Side-chain replacements in a nanobody against FliS

The target is the flagellar protein FliS from Bacillaceae: MKMQLTNTEVGMLLIHMGIMRKEIKKALKRNYSLSEAKRQLACYDSIIDLLGRVVDDTKKLCDIDFSDEQKEMLASFIYSYTTIIKQEAGREKIDASDILQAFENIAARLEGGRHAYAETI

The starting nanobody, numbered sequentially along its chain: QVQLQESGGGLVQPGGSLRLSCAASGSDISDAYLGWYRQPPGKQREWVATIISDGLPIYADSVKGRFAISRDNAKNTVYLQMNDLKPEDTAVYYCNAFVNDERSWGQGTQVTVSS

Predicted starting complex, target first:
Amino acid sequence: MKMQLTNTEVGMLLIHMGIMRKEIKKALKRNYSLSEAKRQLACYDSIIDLLGRVVDDTKKLCDIDFSDEQKEMLASFIYSYTTIIKQEAGREKIDASDILQAFENIAARLEGGRHAYAETI
Amino acid sequence: QVQLQESGGGLVQPGGSLRLSCAASGSDISDAYLGWYRQPPGKQREWVATIISDGLPIYADSVKGRFAISRDNAKNTVYLQMNDLKPEDTAVYYCNAFVNDERSWGQGTQVTVSS
């Protein structure tokens, strides 16, 4: 799936997927067999690697081609992590509007081949 | 637990430059996600920049092209070079570290951009 993200959106994904990797690995080990958890974590890491290759301070927009498996992993991450960000921002007294908007925009683009639940995101 | 101390804030005219430093102690920051946040008057802290563990810098759109984050692992220090400063950059600047699954904050340094 081809999509276009801003350099800041790519960077925010890199930061937050990197920070959460340990928790993601733990969750995968709880919910899957060892072999399937390794496969799912390899997909997670392939997204991080892809984002790291395309992020570029000199560009405003990045073109990215996610596989179907990467798309599903990314959608799952965003859905789960949005709740965590809201709770953390409240505790840390941080304005999370930029990261929440970025993740909402990314989620809308991931659903662009299907009808989104909201016509505004 | 990492302890963070910012320095280098001050009063500067629009268009000027400042370099902020953040010295870390208590733990090695080589594998850390290091960042700068700022709190403008009457607002919550907002993200400015992060340098990830492999040295890749990521910036908020409002500072991109004007600010540069860097790290010196030998000195256990992260820097924010701020160029072409504007009145809207006025804030308390906070260093932030995420290391060993724990987030730590500095005490902040005041930056004021005024003629």
């Amino acid at each position: 799936m081809k999509m276009q993200l801003t350099n800041t959106e790519v960077g925010m994904l890199l930061i937050h997927m990197g920070i959460m990797r340990k928790e993601i690995k733990k969750a995968l080990k709880r919910n899957y067999s060892l072999s399937e958890a390794k496969r799912q974590l390899a997909c997670y890491d392939s997204i991080i690697d892809l984002l790291g290759r395309v992020v570029d301070d000199t560009k405003k927009l990045c073109d990215i081609d996610f596989s179907d498996e990467q798309k599903e992993m990314l959608a799952s991450f965003i859905y789960s992590y949005t709740t965590i960000i809201k709770q953390e921002a409240g505790r840390e007294k941080i304005d999370a509007s930029d990261i929440l908007q970025a993740f909402e925009n990314i989620a809308a683009r991931l659903e662009g081949g299907r009808h989104a639940y909201a016509e505004t995101i | 637990q990492v302890q963070l101390q910012e320095s280098g804030g001050g009063l500067v005219q629009p268009g000027g430059s400042l370099r902020l430093s953040c010295a870390a102690s208590g733990s090695d920051i080589s594998d850390a996600y290091l960042g700068w946040y700022r709190q403008p008057p009457g607002k919550q802290r907002e993200w400015v920049a992060t340098i990830i563990s492999d040295g890749l810098p990521i910036y908020a759109d409002s500072v991109k092209g004007r600010f540069a984050i860097s790290r010196d692992n030998a000195k256990n220090t992260v820097y924010l070079q701020m160029n072409d400063l504007k009145p809207e950059d006025t804030a308390v600047y906070y260093c932030n570290a995420f290391v060993n699954d724990e987030r730590s904050w500095g005490q902040g340094t005041q930056v004021t951009v005024s003629s």

All structures and binding effects described here come from computation rather than experiment.

The first step changes leucine 56 to isoleucine in CDR2, and the predicted interaction is reinforced. Both side chains rest against the target's Val55, but the nanobody's Ile52 now also meets target Leu14. Branching closer to the backbone may help the loop settle against these hydrophobic residues. This variant becomes the parent, the best design so far.

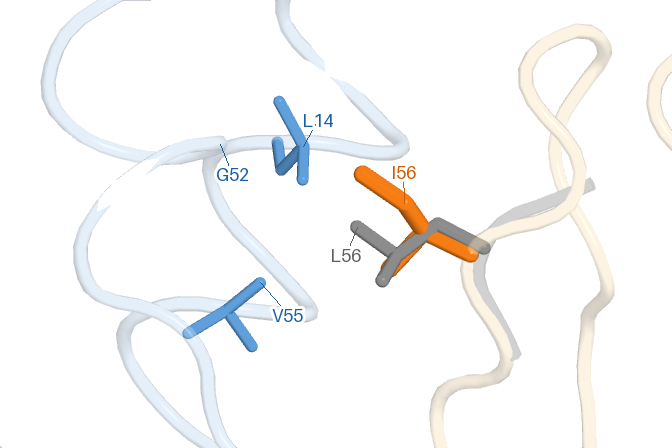
Leucine 56 to isoleucine near target Leu14, Gly52 and Val55, with the old side chain gray, the new one orange and target residues blue. Here and below, any dashes link polar atoms that lie close in one sampled model; the description keeps to bonds found in a majority of the models.

Next come phenylalanine 98 to tyrosine and arginine 103 to lysine, both in CDR3. The predicted verdict is a greatly impaired binder. In the parent, Phe98 lies against target Ile19, and Arg103 forms a salt bridge with target Glu88. The variant has no reliable docked position, and either replacement could be responsible.

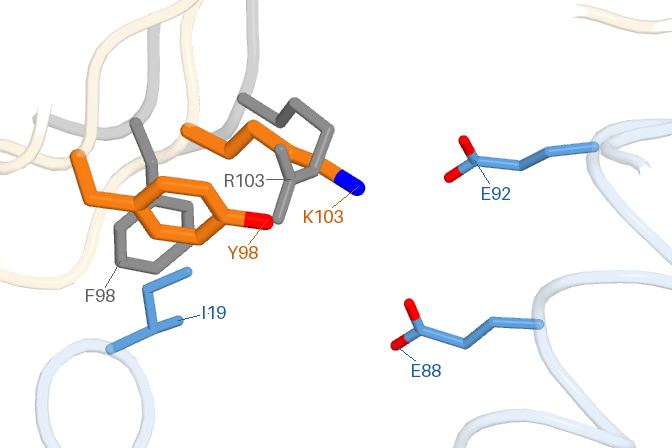
Phenylalanine 98 to tyrosine and arginine 103 to lysine, with target Ile19, Glu88 and Glu92.

For isoleucine 58 to asparagine together with phenylalanine 98 to tyrosine, computed binding is much weaker. The parent's Ile58, in CDR2, covers Gly11 and Ile15 on a target helix. A polar amide may suit that nonpolar patch poorly, but the complex is too uncertain to separate the two effects.

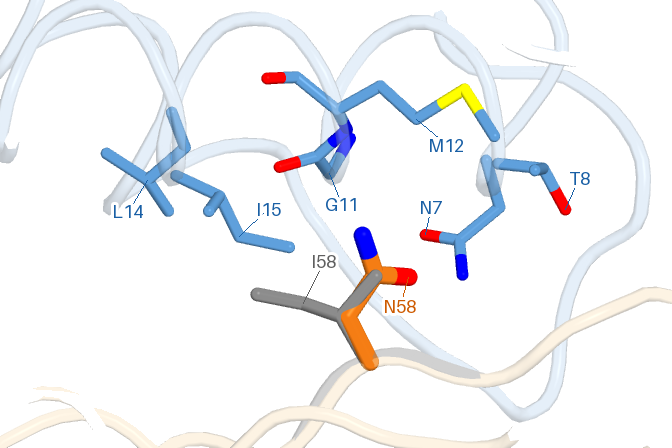
Isoleucine 58 to asparagine, overlaid on the parent's pose, near target Gly11, Leu14 and Ile15.

With arginine 103 to lysine alone, the modelled interaction is severely undermined, and no dependable pose remains. Lysine keeps the positive charge, but its shorter reach and smaller charged group may not reproduce arginine's pairing with target Glu88. This replacement could by itself account for the second step.

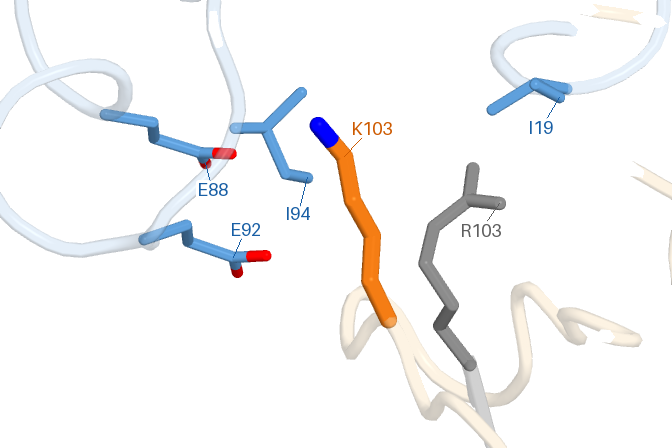
Arginine 103 to lysine, with target Ile19, Glu88, Glu92 and Ile94.

Changing tyrosine 33 to arginine and isoleucine 58 to valine gives a binder predicted to be badly impaired. Tyr33, in CDR1, normally spreads its ring over target Ile15, Gly18 and Ile19. A flexible, charged chain seems a poor substitute there, though the variant cannot be placed with confidence and the valine may contribute.

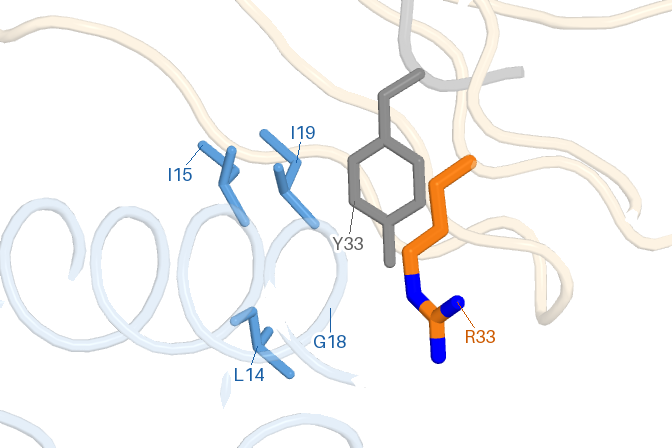
Tyrosine 33 to arginine beside target Ile15, Gly18 and Ile19.

Aspartate 54 to asparagine with isoleucine 58 to valine leaves computed binding essentially unaltered. CDR2 position 54 makes no lasting contact in either form, and Val58 still covers target Gly11 and Ile15. A backbone hydrogen bond from framework Arg45 to target Lys93 disappears without evident cost. Valine's tolerance here points toward Arg33 as the problem in the previous step. The parent is kept.

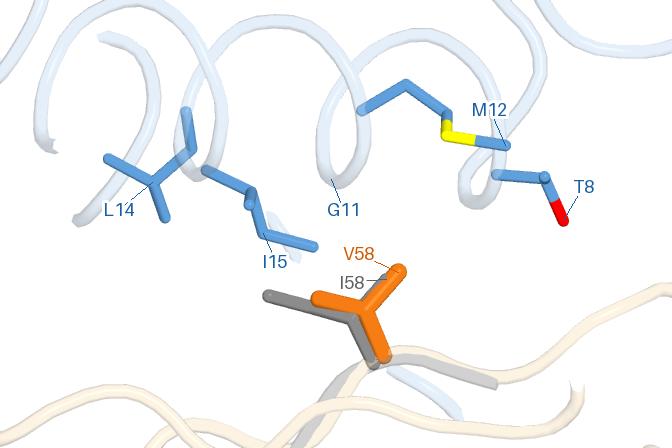
Isoleucine 58 to valine, with target Gly11, Met12 and Ile15.

Owing to tyrosine 59 to leucine and phenylalanine 98 to methionine, the predicted interaction is heavily undermined. Tyr59, in CDR2, only grazes target Thr8 and Asp57, whereas Phe98 sits directly on target Ile19. Losing the latter ring is a plausible cause, but no convincing complex emerges to confirm it.

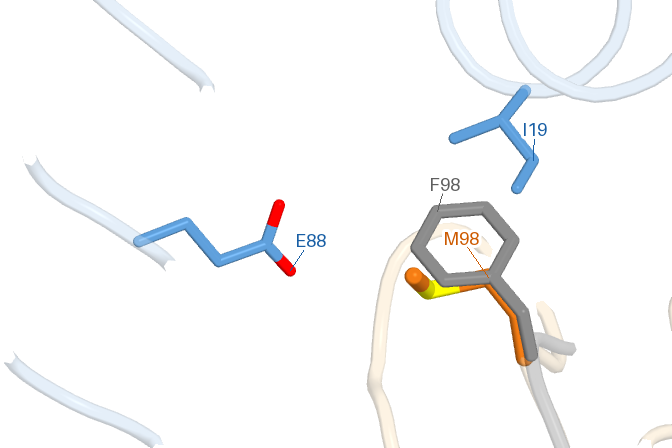
Phenylalanine 98 to methionine, superposed on the parent's pose, with target Ile19 and Glu88.

The variant with isoleucine 52 to proline and arginine 103 to lysine is predicted to be a far poorer binder, with no settled pose. Proline could distort CDR2 where Ile52 meets target Leu14. However, Lys103 is already damaging alone, so this step says little about proline.

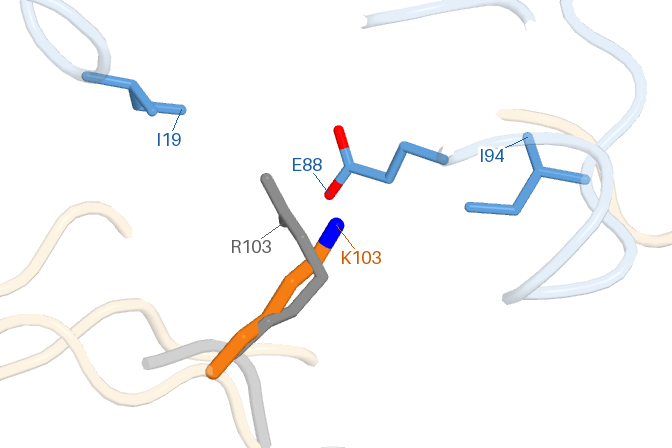
Arginine 103 to lysine, placed on the parent's pose, near target Ile19, Glu88 and Ile94.

Computed binding for isoleucine 56 to threonine plus isoleucine 58 to glutamine is far weaker, and the docking is unreliable. Both replacements bring polar groups to nonpolar contacts, the first at target Val55 and the second at target Gly11 and Ile15. Burying such groups without hydrogen-bond partners is generally costly, although their separate effects are unknown.

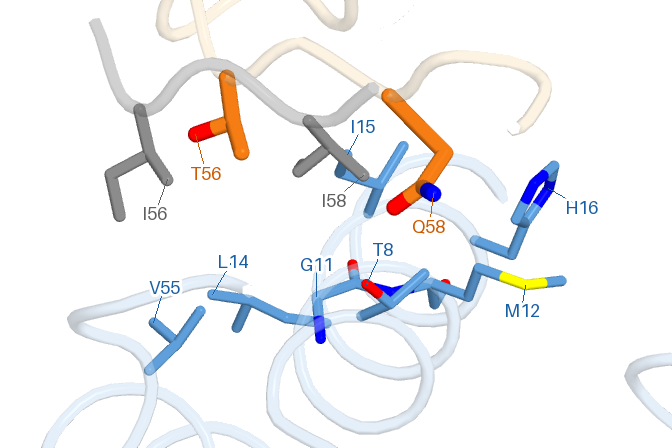
Isoleucine 56 to threonine and isoleucine 58 to glutamine, with target Gly11, Leu14, Ile15 and Val55.

Phenylalanine 98 to leucine, made alone, severely undermines the modelled interaction, leaving no trustworthy pose. Leucine is hydrophobic too, so the contact with target Ile19 appears to need the breadth or shape of an aromatic ring.

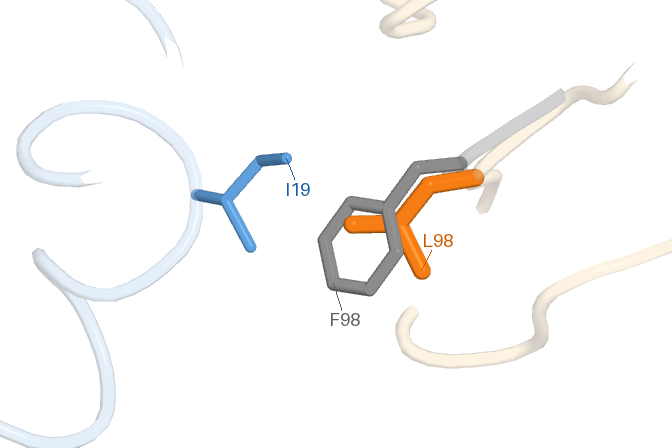
Phenylalanine 98 to leucine, overlaid on the parent's pose, beside target Ile19.

For tyrosine 33 to threonine, the predicted verdict is a strongly impaired binder whose placement is unresolved. Threonine retains a hydroxyl but is probably too short to span target Ile15, Gly18 and Ile19 as the ring does.

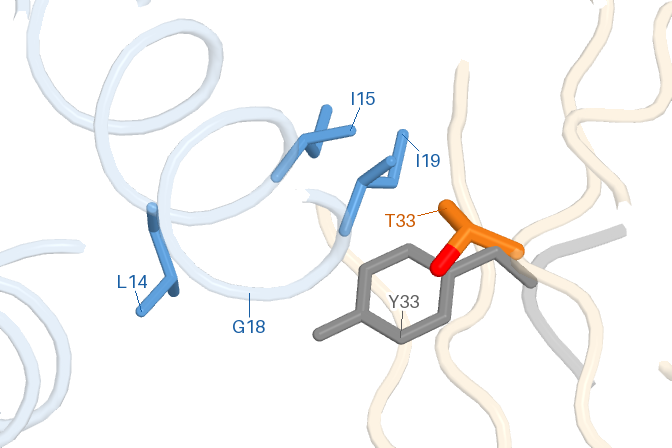
Tyrosine 33 to threonine, with target Leu14, Ile15, Gly18 and Ile19.

Phenylalanine 98 to serine with arginine 103 to histidine yields much weaker computed binding and no credible complex. Serine offers little surface to target Ile19, while histidine, short and mostly neutral, is unlikely to keep the salt bridge to target Glu88. Either loss might suffice.

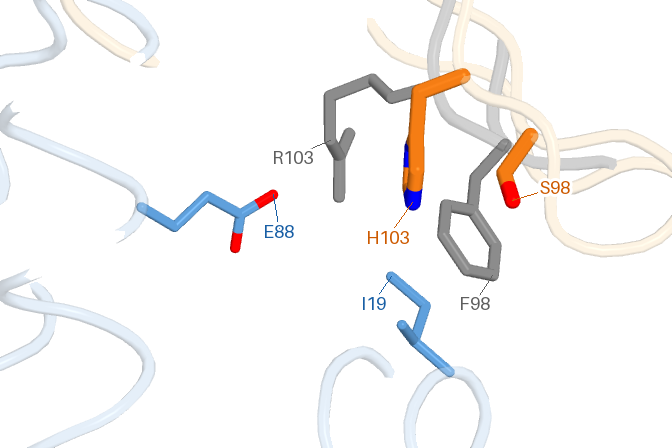
Phenylalanine 98 to serine and arginine 103 to histidine, superposed on the parent's pose, with target Ile19 and Glu88.

With tyrosine 33 to phenylalanine and tyrosine 59 to glycine, the predicted interaction is undermined, though less drastically. Phe33 keeps the contacts with target Ile15, Gly18 and Ile19, while Gly59 brushes target Thr8 but no longer Asp57. Framework Trp47 gains contact with target Ile15, and Arg45 loses its backbone bond to target Lys93. Glycine may loosen the end of CDR2, but this pair cannot establish that.

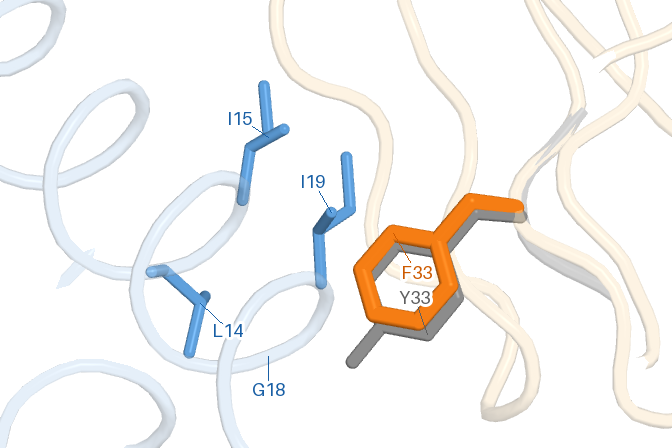
Tyrosine 33 to phenylalanine near target Leu14, Ile15, Gly18 and Ile19.

The tyrosine 33 to leucine variant is predicted to be a much poorer binder, without a well-defined pose. Target Gly18 has no side chain and leaves a shallow space beside Ile15 and Ile19, which a flat ring probably fills better than branched leucine.

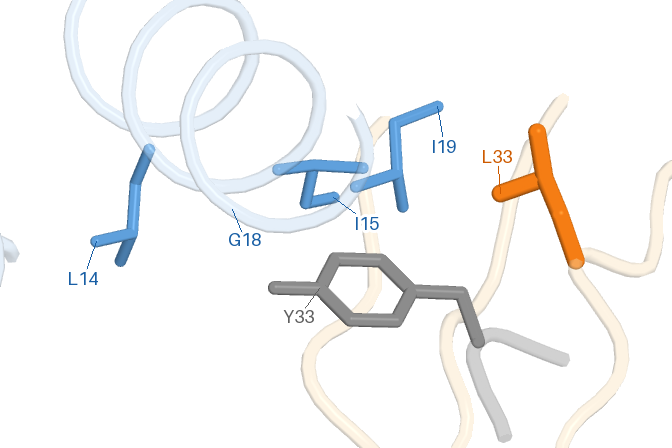
Tyrosine 33 to leucine, with target Ile15, Gly18 and Ile19.

Computed binding for serine 53 to proline in CDR2, together with valine 99 to leucine in CDR3, is tighter. Neither position touches the target consistently before or after, so direct contacts do not explain the gain. Proline may stiffen its loop, or leucine may support its neighbors. Both replacements are carried into the new parent.

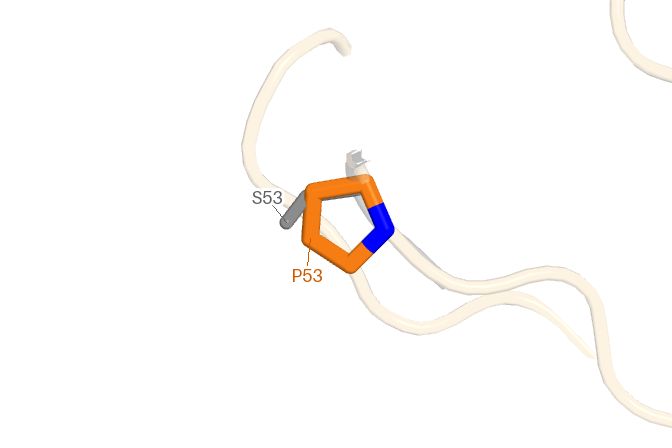
Serine 53 to proline, with no target residue near enough to be drawn.

Due to isoleucine 52 to phenylalanine and arginine 103 to tyrosine, the modelled interaction is sharply undermined and the pose becomes uncertain. A ring at 52 may crowd target Leu14. In this parent, Arg103 only skims target Ile19 and no longer pairs with Glu88, so a broken salt bridge cannot be the explanation.

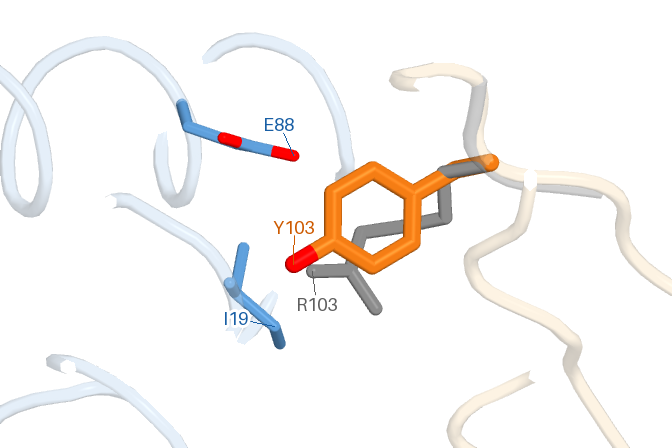
Arginine 103 to tyrosine, placed on the parent's pose, near target Ile19 and Glu88.

Phenylalanine 98 to tyrosine, now alone, gives a binder predicted to be equivalent. The ring still lies against target Ile19, and the added hydroxyl is tolerated. This suggests that the accompanying replacements caused the earlier losses with Tyr98, although the parent has since changed. Phe98 is retained.

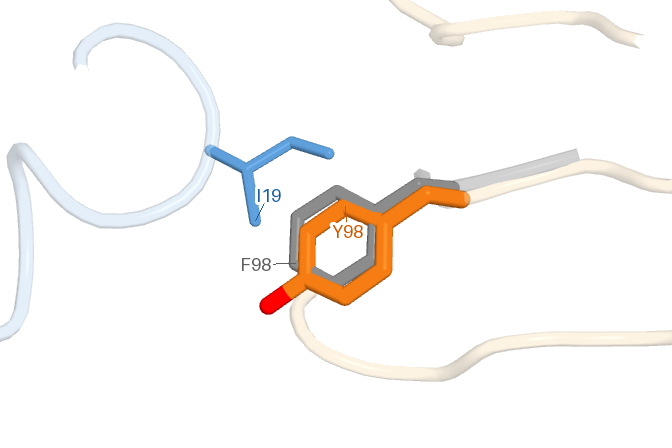
Phenylalanine 98 to tyrosine beside target Ile19.

For tyrosine 33 to phenylalanine alone, computed binding is about the same. Contacts with target Ile15, Gly18 and Ile19 persist, so the ring seems to matter more than the hydroxyl. Gly59 becomes the likelier cause of the earlier paired decline. The parent keeps Tyr33.

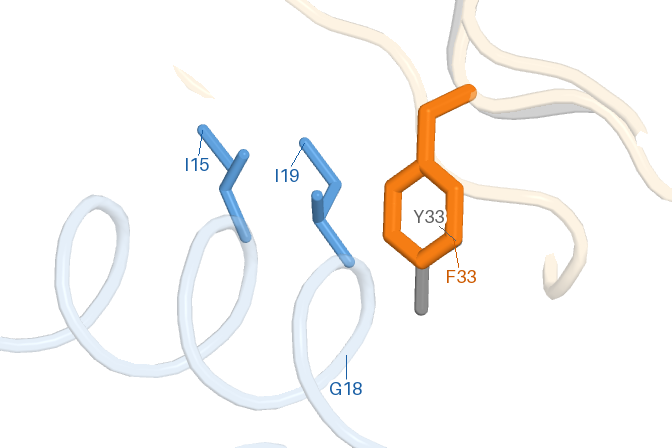
Tyrosine 33 to phenylalanine, with target Ile15, Gly18 and Ile19.

With isoleucine 58 to valine alone, the predicted interaction is undisturbed. The smaller side chain still reaches target Gly11 and Ile15, and the nanobody's Ile56 picks up a contact with target Leu14. That brings no clear benefit, so Ile58 stays.

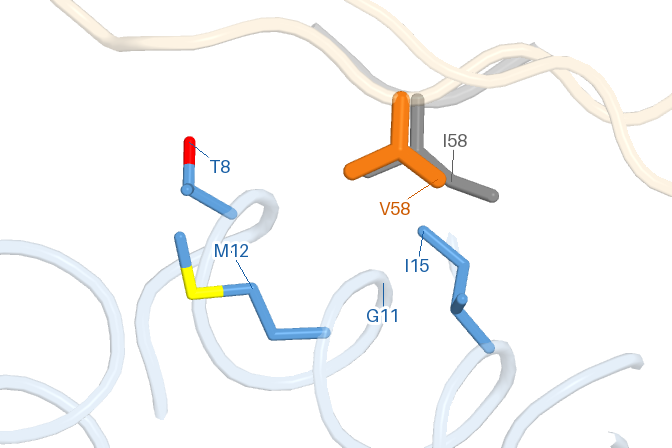
Isoleucine 58 to valine near target Thr8, Gly11, Met12 and Ile15.

The best design overall combines leucine 56 to isoleucine, serine 53 to proline and valine 99 to leucine. It has a confidently modelled interface and is predicted to bind far better than the starting nanobody.

Its sequence is: QVQLQESGGGLVQPGGSLRLSCAASGSDISDAYLGWYRQPPGKQREWVATIIPDGIPIYADSVKGRFAISRDNAKNTVYLQMNDLKPEDTAVYYCNAFLNDERSWGQGTQVTVSS

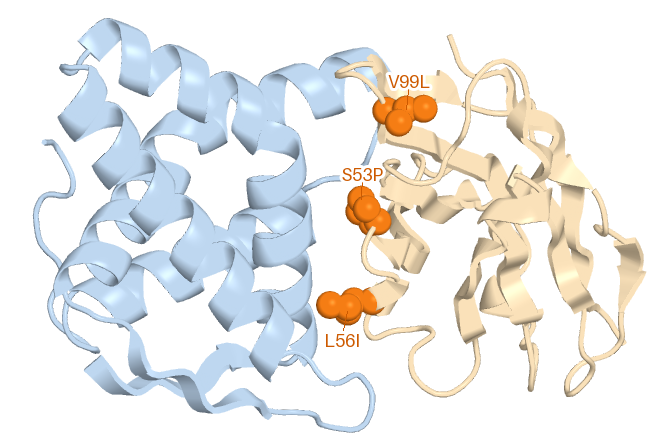
The final complex, with the target pale blue, the nanobody pale orange and the side chains that differ from the start as orange spheres.

Against FliS, the predictions favor hydrophobic coverage of the helix running from Gly11 to Ile19. Nanobody positions 33 and 98 call for aromatic rings, with phenylalanine or tyrosine acceptable at either. In CDR2, branched nonpolar side chains suit the surface: isoleucine at 52 against target Leu14, isoleucine at 56 against Val55, and isoleucine or valine at 58 against Gly11 and Ile15. Pro53 and Leu99 are favored as a pair despite making no steady contact.

Other contacts in the final model go untested. The nanobody's Trp47 and Thr50 meet target Met12 and Ile15, respectively, while its Tyr37, Gln44, Arg45 and Trp105 surround target Ile94. Arg45 also bonds through its backbone to target Lys93 and Asp95, and Trp105 to target Glu92. Nanobody Asp61, Lys64 and the backbone of residue 59 hydrogen-bond to target Thr8, and Asp101 pairs with target Lys22.

The predictions argue against nonaromatic residues at 33 or 98 and, on evidence from paired replacements only, against polar residues at 56 and 58 or changes at 52 and 59. They also favor keeping Arg103, since every variant lacking it fares much worse, even though its salt bridge is absent from the final model.